The starting design was an antibody Fv modeled against a KTSC domain-containing protein from Loccivirinae. Its long heavy-chain CDR-H3 loop lay across the target's strands, while both chains closed around a neighboring target loop. All structures and binding outcomes described here were computed, not measured.

Target: MVAIGERWKFDSAQVDFTIVSLDEEWAYYRMNWNEVQRQSWLNNPVTEYYIDGYGGSYAKTRYHDPDQICKVRLSSFENGNVVRSE

Starting design: VH: QVQLVQSGAEVKKPGASVKVSCKASGYTFTDDGISWVRQAPGQGIEWMGWIDADDGRTNYAQKVQGRVTMTTDRSTSTAYMDLRSLRSDDTAVYYCARDEFIDTFFHIIFTAMAVWGQGTTVTVSS VL: DVVMTQSPLSLPVTLGQPASISCRSSQSVVNSYGDNDLNWFQQRPGQSPRRLIYKASNRSSGVPDRFSGSGSGTDFTLKISRVEAEDVGFYYCMQFLKSPATFGGGTKVEIK

Here is the predicted structure of the unmutated complex.
């Protein structure tokens, strides 16, 4: 059972995150960037992703704030995509 | 609360056009897309196309290509579907639905049609 | 177009008993990340469709845990572990990997 304040990470990821809130479908979290990583994001916040759907491949651009709140499905904590960090 | 509210029912003659609106609230409109689907009386559900509210990119189902235009207005968080050269077989309930892009910082997860509007009945008759 | 075939088309069920709905696609709906681009929707009489399950097996917010989805590739199943009166209506599967997105023909669930 995932809880507020716990530290988790995507499988294989080197940086973990902290759960800041929950609802019935989602866990909301903030990444635990170290200071070097944090400054890197502040200097270069733009990320481009490629996503499939509706017969296409879409470039999606995000402007990342190192302190932003992200979300991930609660089911990801049960299927091994997200694992405990500590 | 995420909500999509559509414009009211329309009665049209063949050859006319209809423009249905879909006002979004409860989320950042420009993060996501809007699909448009329709359901004719007593029939299944047909996807018409979608628009990415971020950049205005569209993809239309071939069946309606050339007759449909999908647009957004970022200042009002509203999506529009304009269907031209109406025929009697365009009679249906038209729905908008939120196509959600979930940012995990490392990846974006696309989940289609997360929330639906209430529907707009369009009747095309002579 | 990817053809989505549902069975059964009509599903009379006794309250409290399980129900199972099959959906078969004419092509694989697995995207380049390995996810199944397959959703399930419920449409109660007189209402808009409501998403129940996304990406084959994930319950949407507010959906009771008696609903579950399974399957991969081309064969998918929606299960209701104990049917309740409020579950009456039409159920549709949909693929969204290919253009156009396509829905199954629907399954009418009713209490017998």
């Amino acid at each position: 059972m995932v809880a507020i304040g716990e530290r988790w990470k995507f499988d294989s990821a080197q940086v973990d995150f902290t759960i800041v809130s929950l609802d019935e479908e989602w866990a909301y979290y903030r990444m635990n960037w170290n200071e070097v990583q944090r400054q890197s994001w502040l200097n270069n916040p733009v990320t481009e992703y490629y996503i499939d759907g509706y017969g296409g491949s879409y470039a999606k651009t995000r402007y990342h704030d190192p302190d932003q709140i992200c979300k991930v499905r609660l089911s990801s904590f049960e299927n091994g995509n997200v694992v405990r960090s500590e | 609360q995420v909500q999509l509210v559509q414009s009211g029912a329309e009665v049209k003659k063949p050859g006319a056009s209809v423009k249905v609106s879909c006002k979004a609230s409860g989320y950042t409109f420009t993060d996501d897309g809007i699909s448009w689907v329709r359901q004719a009386p007593g029939q299944g559900i047909e996807w018409m196309g979608w628009i990415d509210a971020d950049d205005g990119r569209t993809n239309y189902a071939q069946k309606v290509q050339g007759r449909v235009t999908m647009t957004t207005d970022r200042s009002t968080s509203t999506a529009y579907m304009d269907l031209r050269s109406l025929r009697s077989d365009d009679t249906a309930v038209y729905y908008c639905a939120r196509d959600e892009f979930i940012d995990t910082f490392f990846h974006i997860i696309f989940t289609a049609m997360a929330v639906w509007g209430q529907g707009t009945t369009v009747t095309v008759s002579s | 177009d990817v053809v989505m075939t549902q069975s059964p088309l009509s599903l009379p069920v006794t309250l409290g008993q399980p129900a199972s709905i099959s959906c078969r696609s004419s092509q694989s709906v697995v995207n380049s990340y390995g996810d199944n681009d397959l959703n399930w929707f419920q449409q109660r009489p007189g209402q808009s469709p409501r998403r129940l399950i996304y990406k084959a097996s994930n319950r949407s917010s507010g959906v009771p845990d008696r609903f579950s989805g399974s399957g991969s590739g081309t064969d998918f199943t929606l299960k209701i572990s104990r049917v309740e009166a409020e579950d009456v209506g039409f159920y549709y599967c949909m693929q969204f990997l290919k253009s156009p997105a396509t829905f199954g023909g629907g399954t009418k669930v009713e209490i017998k």

Binder residues are marked HC (heavy chain) or LC (light chain), and unmarked residues belong to the target. Numbering runs sequentially along each chain. Each candidate was built on and compared with the reference, the best design so far.

The first candidate was HC Arg57Lys + LC Leu97Phe. The arginine had rested on Tyr58, and the leucine's backbone had hydrogen-bonded to that of Gly55. When the pair was modeled, the complex was essentially unaffected, and the reference stood. Lysine made no lasting contact, suggesting that the Tyr58 packing was dispensable, while phenylalanine kept the backbone bond.

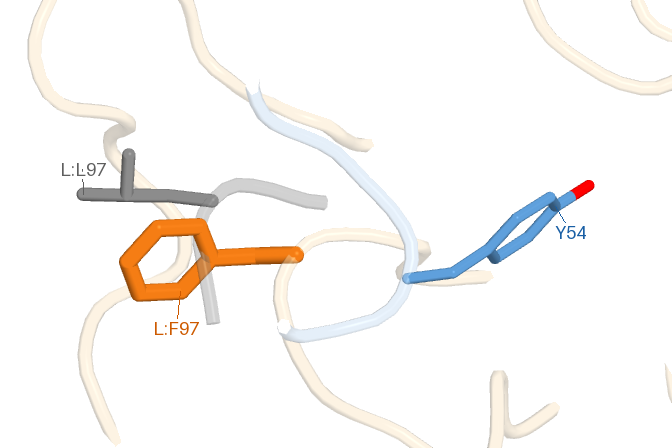
LC Leu97Phe beside Tyr54, with the old side chain gray, the new one orange and target residues blue. Only one of the repeated predictions is pictured each time, with dashes for its possible hydrogen bonds; only those that persist from model to model count as bonds in the text.

Next came HC Phe105Gln + LC Lys55Ser. The phenylalanine, in CDR-H3, had nestled among Met31, Trp33, Trp41, His64, Pro66, Gln68 and Cys70, whereas the lysine had only grazed Arg73. Predicted binding suffered greatly. No reliable bound arrangement emerged, probably because polar glutamine suited that largely hydrophobic pocket poorly, although the swaps were not separated.

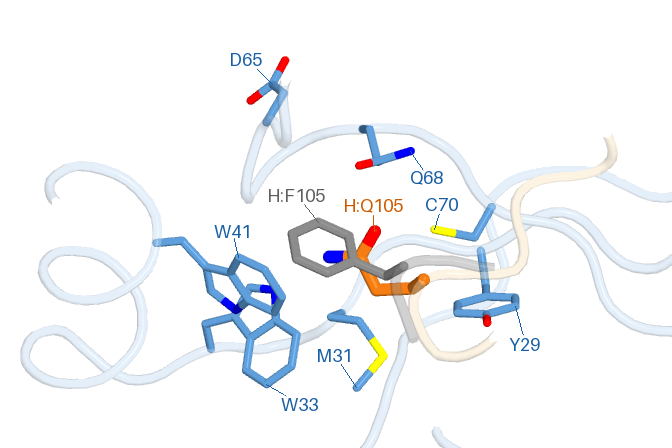
HC Phe105Gln among Met31, Trp33, Trp41 and Cys70.

LC Ser32Trp + LC Phe96Ile + LC Leu97Phe altered a serine hydrogen-bonded to Asp52, a phenylalanine lying against Tyr54, and the leucine beside Gly55. The binder was predicted to hold the target about as firmly, leaving the reference unchanged. Tryptophan lost the Asp52 bonds, but both CDR-L3 backbone bonds survived, and added CDR-H3 packing may have compensated.

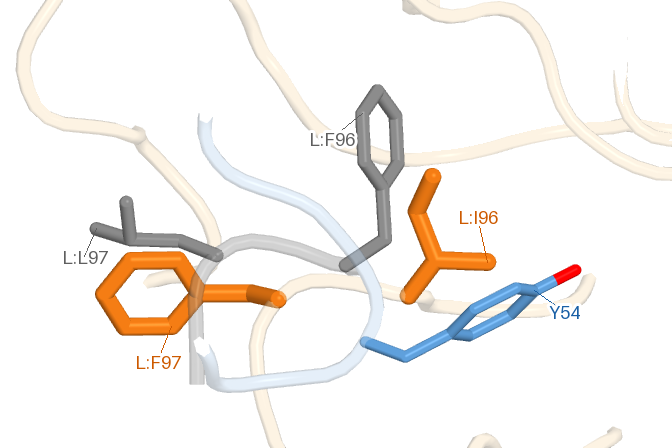
LC Phe96Ile + LC Leu97Phe beside Tyr54.

LC Ser60Asp + LC Lys98Gln replaced peripheral residues, the serine brushing Glu25 and the lysine brushing Tyr54 and Gly55. The modeled complex was stabilized, and this candidate became the reference. The aspartate, in CDR-L2, formed a salt bridge with Arg73, and HC Glu100 switched from Lys71 to that same arginine. Glutamine remained marginal, so charge pairing around Arg73 was the likelier, though unisolated, cause.

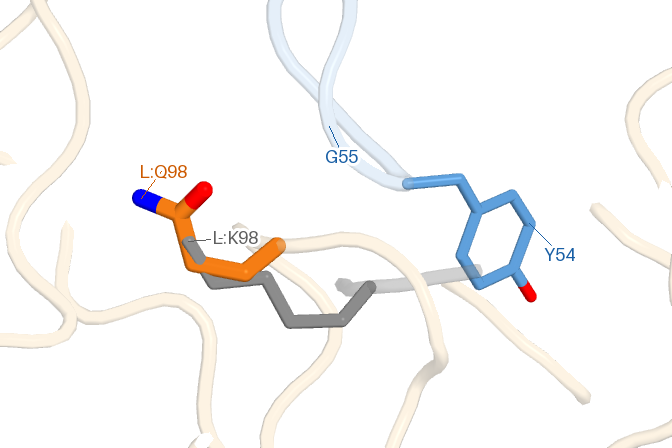
LC Lys98Gln near Tyr54 and Gly55.

LC Ser32Asn + LC Gln98Glu changed the serine bonded to Asp52 and the newly installed, lightly touching glutamine. Predicted binding suffered, and the pair was dropped. Asparagine preserved the hydrogen bonds and glutamate stayed peripheral, so the local contacts explained little, though a salt bridge from HC Asp54 to Arg62 disappeared.

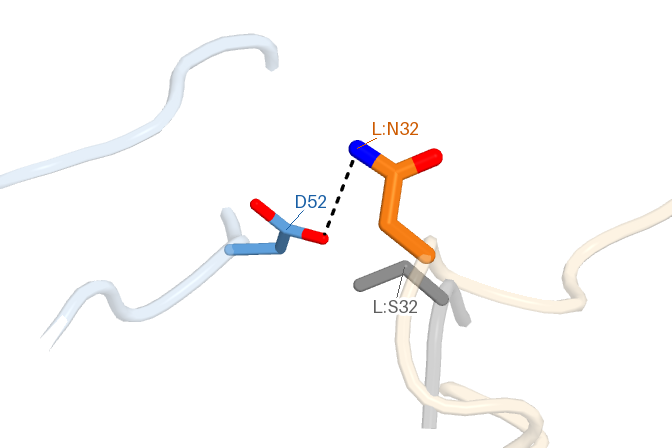
LC Ser32Asn beside Asp52.

HC Thr104Ser + HC Phe105Pro + HC Phe110Met reworked CDR-H3, where threonine had met Phe10 and Tyr29, HC Phe105 had filled its pocket, and HC Phe110 had covered Ile51, Gly53 and Tyr54. This binder held the target less firmly in the model. Serine lost Phe10, proline reached only Met31, Trp33 and Cys70, and methionine lost Ile51. Thinner packing across the loop plausibly accounted for the decline.

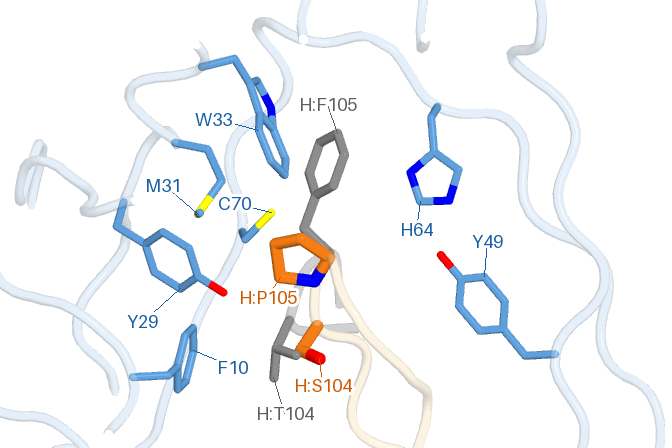
HC Thr104Ser + HC Phe105Pro near Phe10, Tyr29, Met31 and Trp33.

HC Ile108Gln exchanged a CDR-H3 side chain that had lain against Tyr49, Ile51, Lys60 and Arg62. When it was modeled, the complex was strongly destabilized. Glutamine scarcely reached Tyr49 and Ile51, and neighboring polar bonds to Tyr49, Lys60 and His64 vanished. The branched, nonpolar isoleucine apparently both covered this strand surface and steadied the surrounding loops.

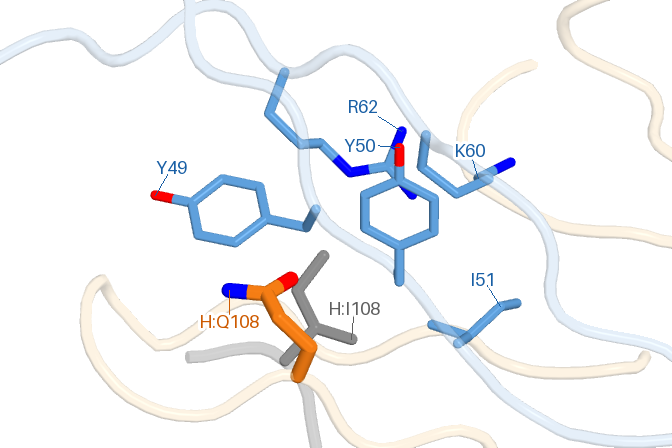
HC Ile108Gln beside Tyr49, Ile51, Lys60 and Arg62.

LC Ser32Lys put a positive charge on the CDR-L1 position that had hydrogen-bonded to Asp52. Predicted binding suffered. A salt bridge replaced the hydrogen bonds, while LC Leu97 lost its backbone bond to Tyr54. The new charge pair perhaps failed to repay that nearby disturbance.

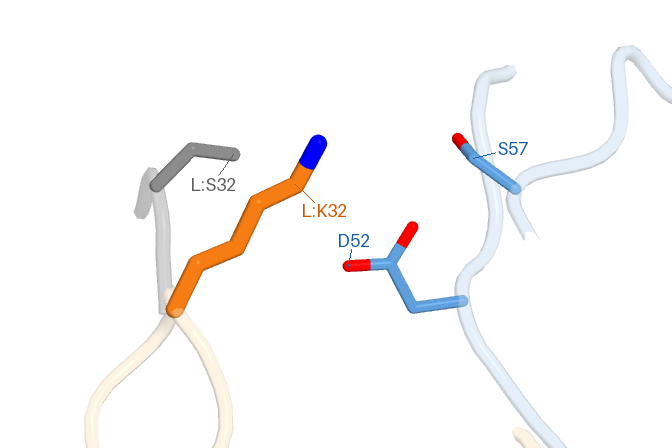
LC Ser32Lys near Asp52 and Ser57.

LC Ser61Arg lengthened a CDR-L2 residue that had touched Glu25 and bonded to the backbone of Glu24. The binder was predicted to hold the target less firmly. Arginine lay against both glutamates and formed a salt bridge with Glu24 in place of the hydrogen bond, contacts that gave no clear reason for the loss.

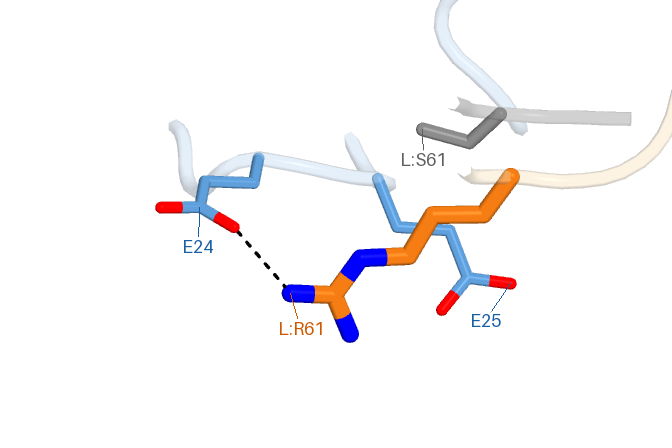
LC Ser61Arg beside Glu24 and Glu25.

HC Ile102Met + LC Phe96Val changed residues resting on Trp26 and Tyr54, respectively. The modeled complex was strongly destabilized. Both replacements kept their partners, but HC Phe110 lost Gly53 and HC Met113 lost Tyr54. Packing around that loop may have loosened, although isoleucine had been tolerated at LC 96, and neither swap could be blamed alone.

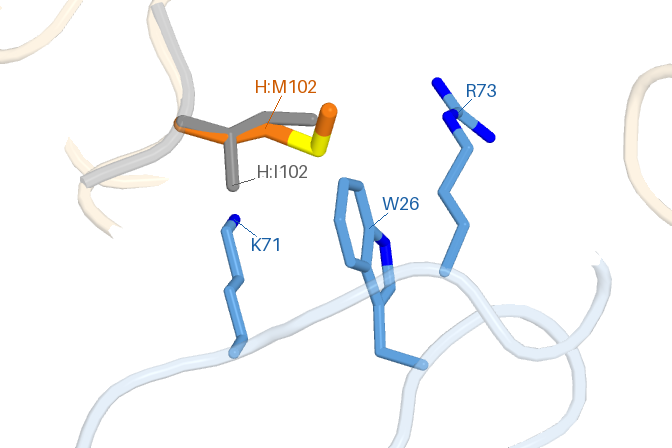
HC Ile102Met near Trp26, Lys71 and Arg73.

HC Phe105His + LC Ser32Arg revisited the pocket-filling phenylalanine and the serine at Asp52. Predicted binding suffered greatly. Arginine gained a salt bridge to Asp52 and a hydrogen bond to Ser57, but histidine packed only against Met31 and Trp33. A smaller, more polar ring probably left the pocket underfilled, though arginine may have shared the cost.

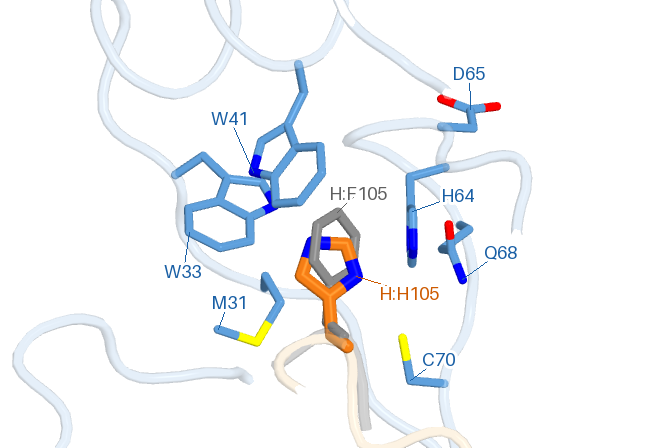
HC Phe105His among Met31, Trp33, Trp41 and His64.

In HC Asp31Glu + HC Thr111Val + LC Tyr33Gln, the aspartate had skirted Lys60 and Arg62, the threonine had skirted Arg73, and the tyrosine had packed and hydrogen-bonded at Tyr50. The binder was predicted to hold on about as firmly, so the reference remained. None of the replacements made substantial contact, implying that even the Tyr50 interaction contributed little.

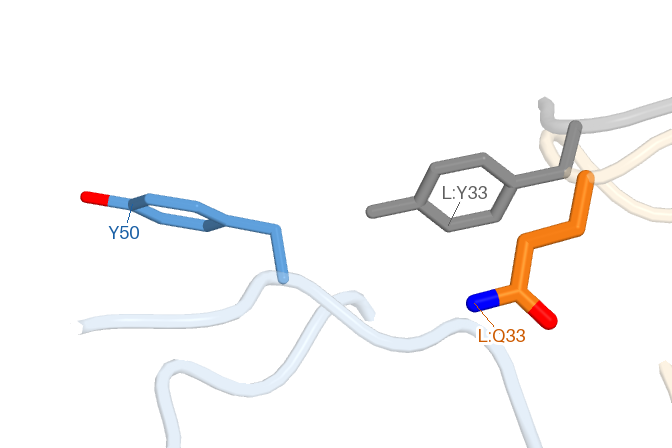
LC Tyr33Gln beside Tyr50.

HC His107Gly + LC Leu97Ser shrank a histidine lightly touching Tyr49 and a leucine whose backbone had bonded to Tyr54 and Gly55. The modeled complex was destabilized. Glycine stayed marginal, and serine kept only the Gly55 bond. Greater flexibility in either loop could have been responsible.

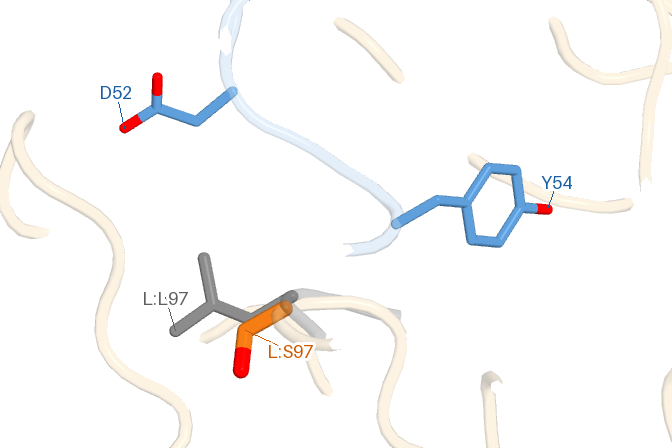
LC Leu97Ser near Asp52 and Tyr54.

LC Asn58His + LC Leu97Thr + LC Ala101Tyr replaced an asparagine bonded to Asn79, the same leucine, and an alanine tucked against Tyr54. Predicted binding suffered greatly. Histidine lost Asn79, threonine and tyrosine bonded to Gly53, and HC Ser35, HC Trp47 and HC Asn59 all lost their contacts with Tyr54. The bulky tyrosine may have crowded Tyr54 out of its seat between the chains.

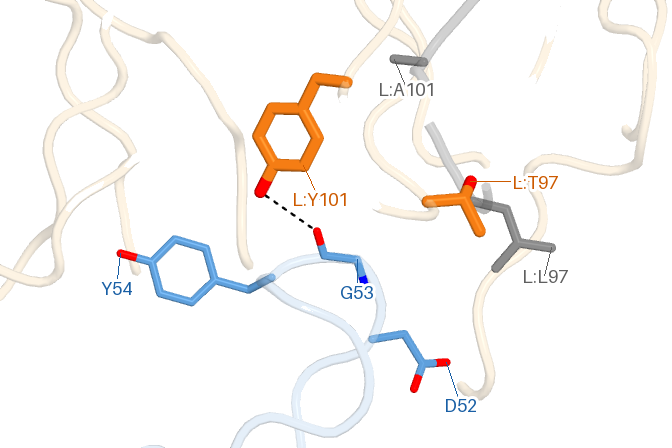
LC Leu97Thr + LC Ala101Tyr near Gly53 and Tyr54.

HC His107Tyr + LC Tyr33Asn + LC Phe96Tyr changed the histidine near Tyr49, the tyrosine on Tyr50 and the phenylalanine against Tyr54. The binder was predicted to hold the target more firmly and became the reference. HC Tyr107 reached Phe10, LC Tyr96 retained its packing and backbone bond with Tyr54, and asparagine largely released Tyr50. The added aromatic contact was a plausible source of the gain, but was not tested alone.

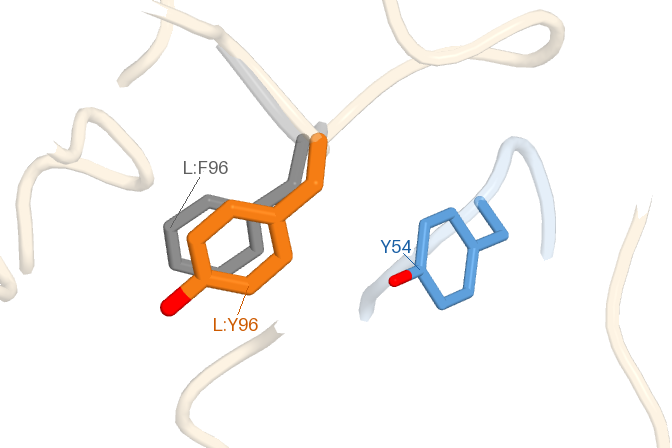
LC Phe96Tyr beside Tyr54.

In HC Asp99Ala + LC Ser32Asp + LC Ser61Gln, the original aspartate had hydrogen-bonded to Tyr54, and the serines had met Asp52 and Glu25, respectively. The modeled complex was strongly destabilized. Alanine abandoned Tyr54, the new aspartate faced the like-charged Asp52, and glutamine touched Glu25 and Leu74. The lost bond and the repulsion were both likely costs.

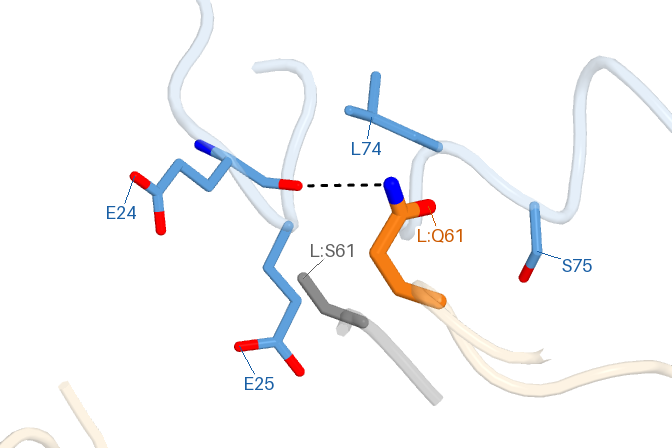
LC Ser61Gln near Glu24, Glu25 and Leu74.

HC Phe106Met altered a CDR-H3 ring that had leaned on Phe10, Ala13 and Met31. Predicted binding improved, making this candidate the reference. Methionine kept Phe10 and Met31 but gave up Ala13. Its flexible, nonpolar chain may have fitted more comfortably, since no added contact explained the gain.

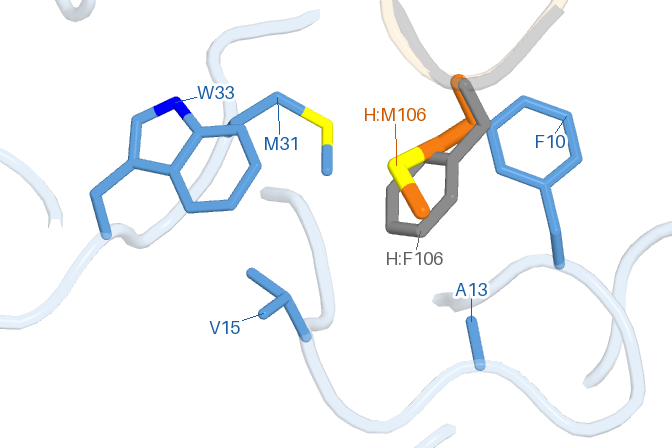
HC Phe106Met near Phe10, Ala13 and Met31.

LC Ser61Lys replaced the serine resting on Glu25. The binder was predicted to hold the target about as firmly, and the reference stood. Lysine touched Glu24 and Glu25 and formed a salt bridge with Glu24. As with arginine, the bridge brought no benefit, perhaps because water competed for these loop charges.

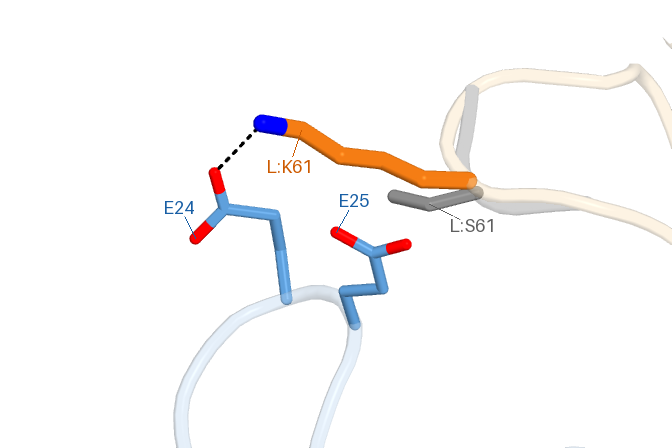
LC Ser61Lys beside Glu24 and Glu25.

The best design overall carried HC Phe106Met + HC His107Tyr + LC Tyr33Asn + LC Ser60Asp + LC Phe96Tyr + LC Lys98Gln. It was predicted to bind far better than the start, with a confidently modeled interface.

Final design: VH: QVQLVQSGAEVKKPGASVKVSCKASGYTFTDDGISWVRQAPGQGIEWMGWIDADDGRTNYAQKVQGRVTMTTDRSTSTAYMDLRSLRSDDTAVYYCARDEFIDTFMYIIFTAMAVWGQGTTVTVSS VL: DVVMTQSPLSLPVTLGQPASISCRSSQSVVNSNGDNDLNWFQQRPGQSPRRLIYKASNRDSGVPDRFSGSGSGTDFTLKISRVEAEDVGFYYCMQYLQSPATFGGGTKVEIK

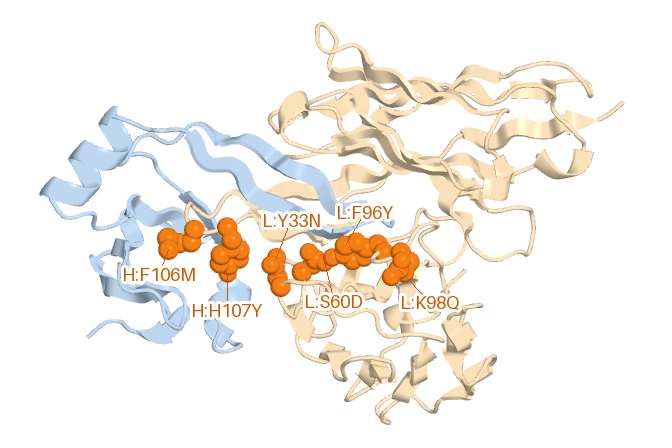
The whole final complex, with the target pale blue, the binder pale orange and side chains that differ from the start as orange spheres.

For this target, the predictions favored a hydrophobic CDR-H3 face: phenylalanine at HC 105 in the pocket lined by Met31, Trp33 and Trp41, isoleucine at HC 108 over Tyr49 and Ile51, and methionine at HC 106 on Phe10 and Met31. They also favored keeping Tyr54 enclosed, with hydrogen bonds from HC Ser35 and HC Asp99, packing from HC Trp47, HC Trp50 and HC Phe110, backbone bonds from LC 96 and 97, and a small residue at LC 101. Tyrosines at HC 107 and LC 96 belonged to one successful combination, and aspartate at LC 60, facing Arg73, to another. Other acidic side chains met Lys60, Arg62 and Arg73, while serine remained the preferred partner for Asp52 at LC 32.

The predictions argued against polar or smaller residues at HC 105 and 108, crowding near Tyr54, and a charge of either sign at LC 32. Positive charge at LC 61 earned nothing, even when it formed a salt bridge.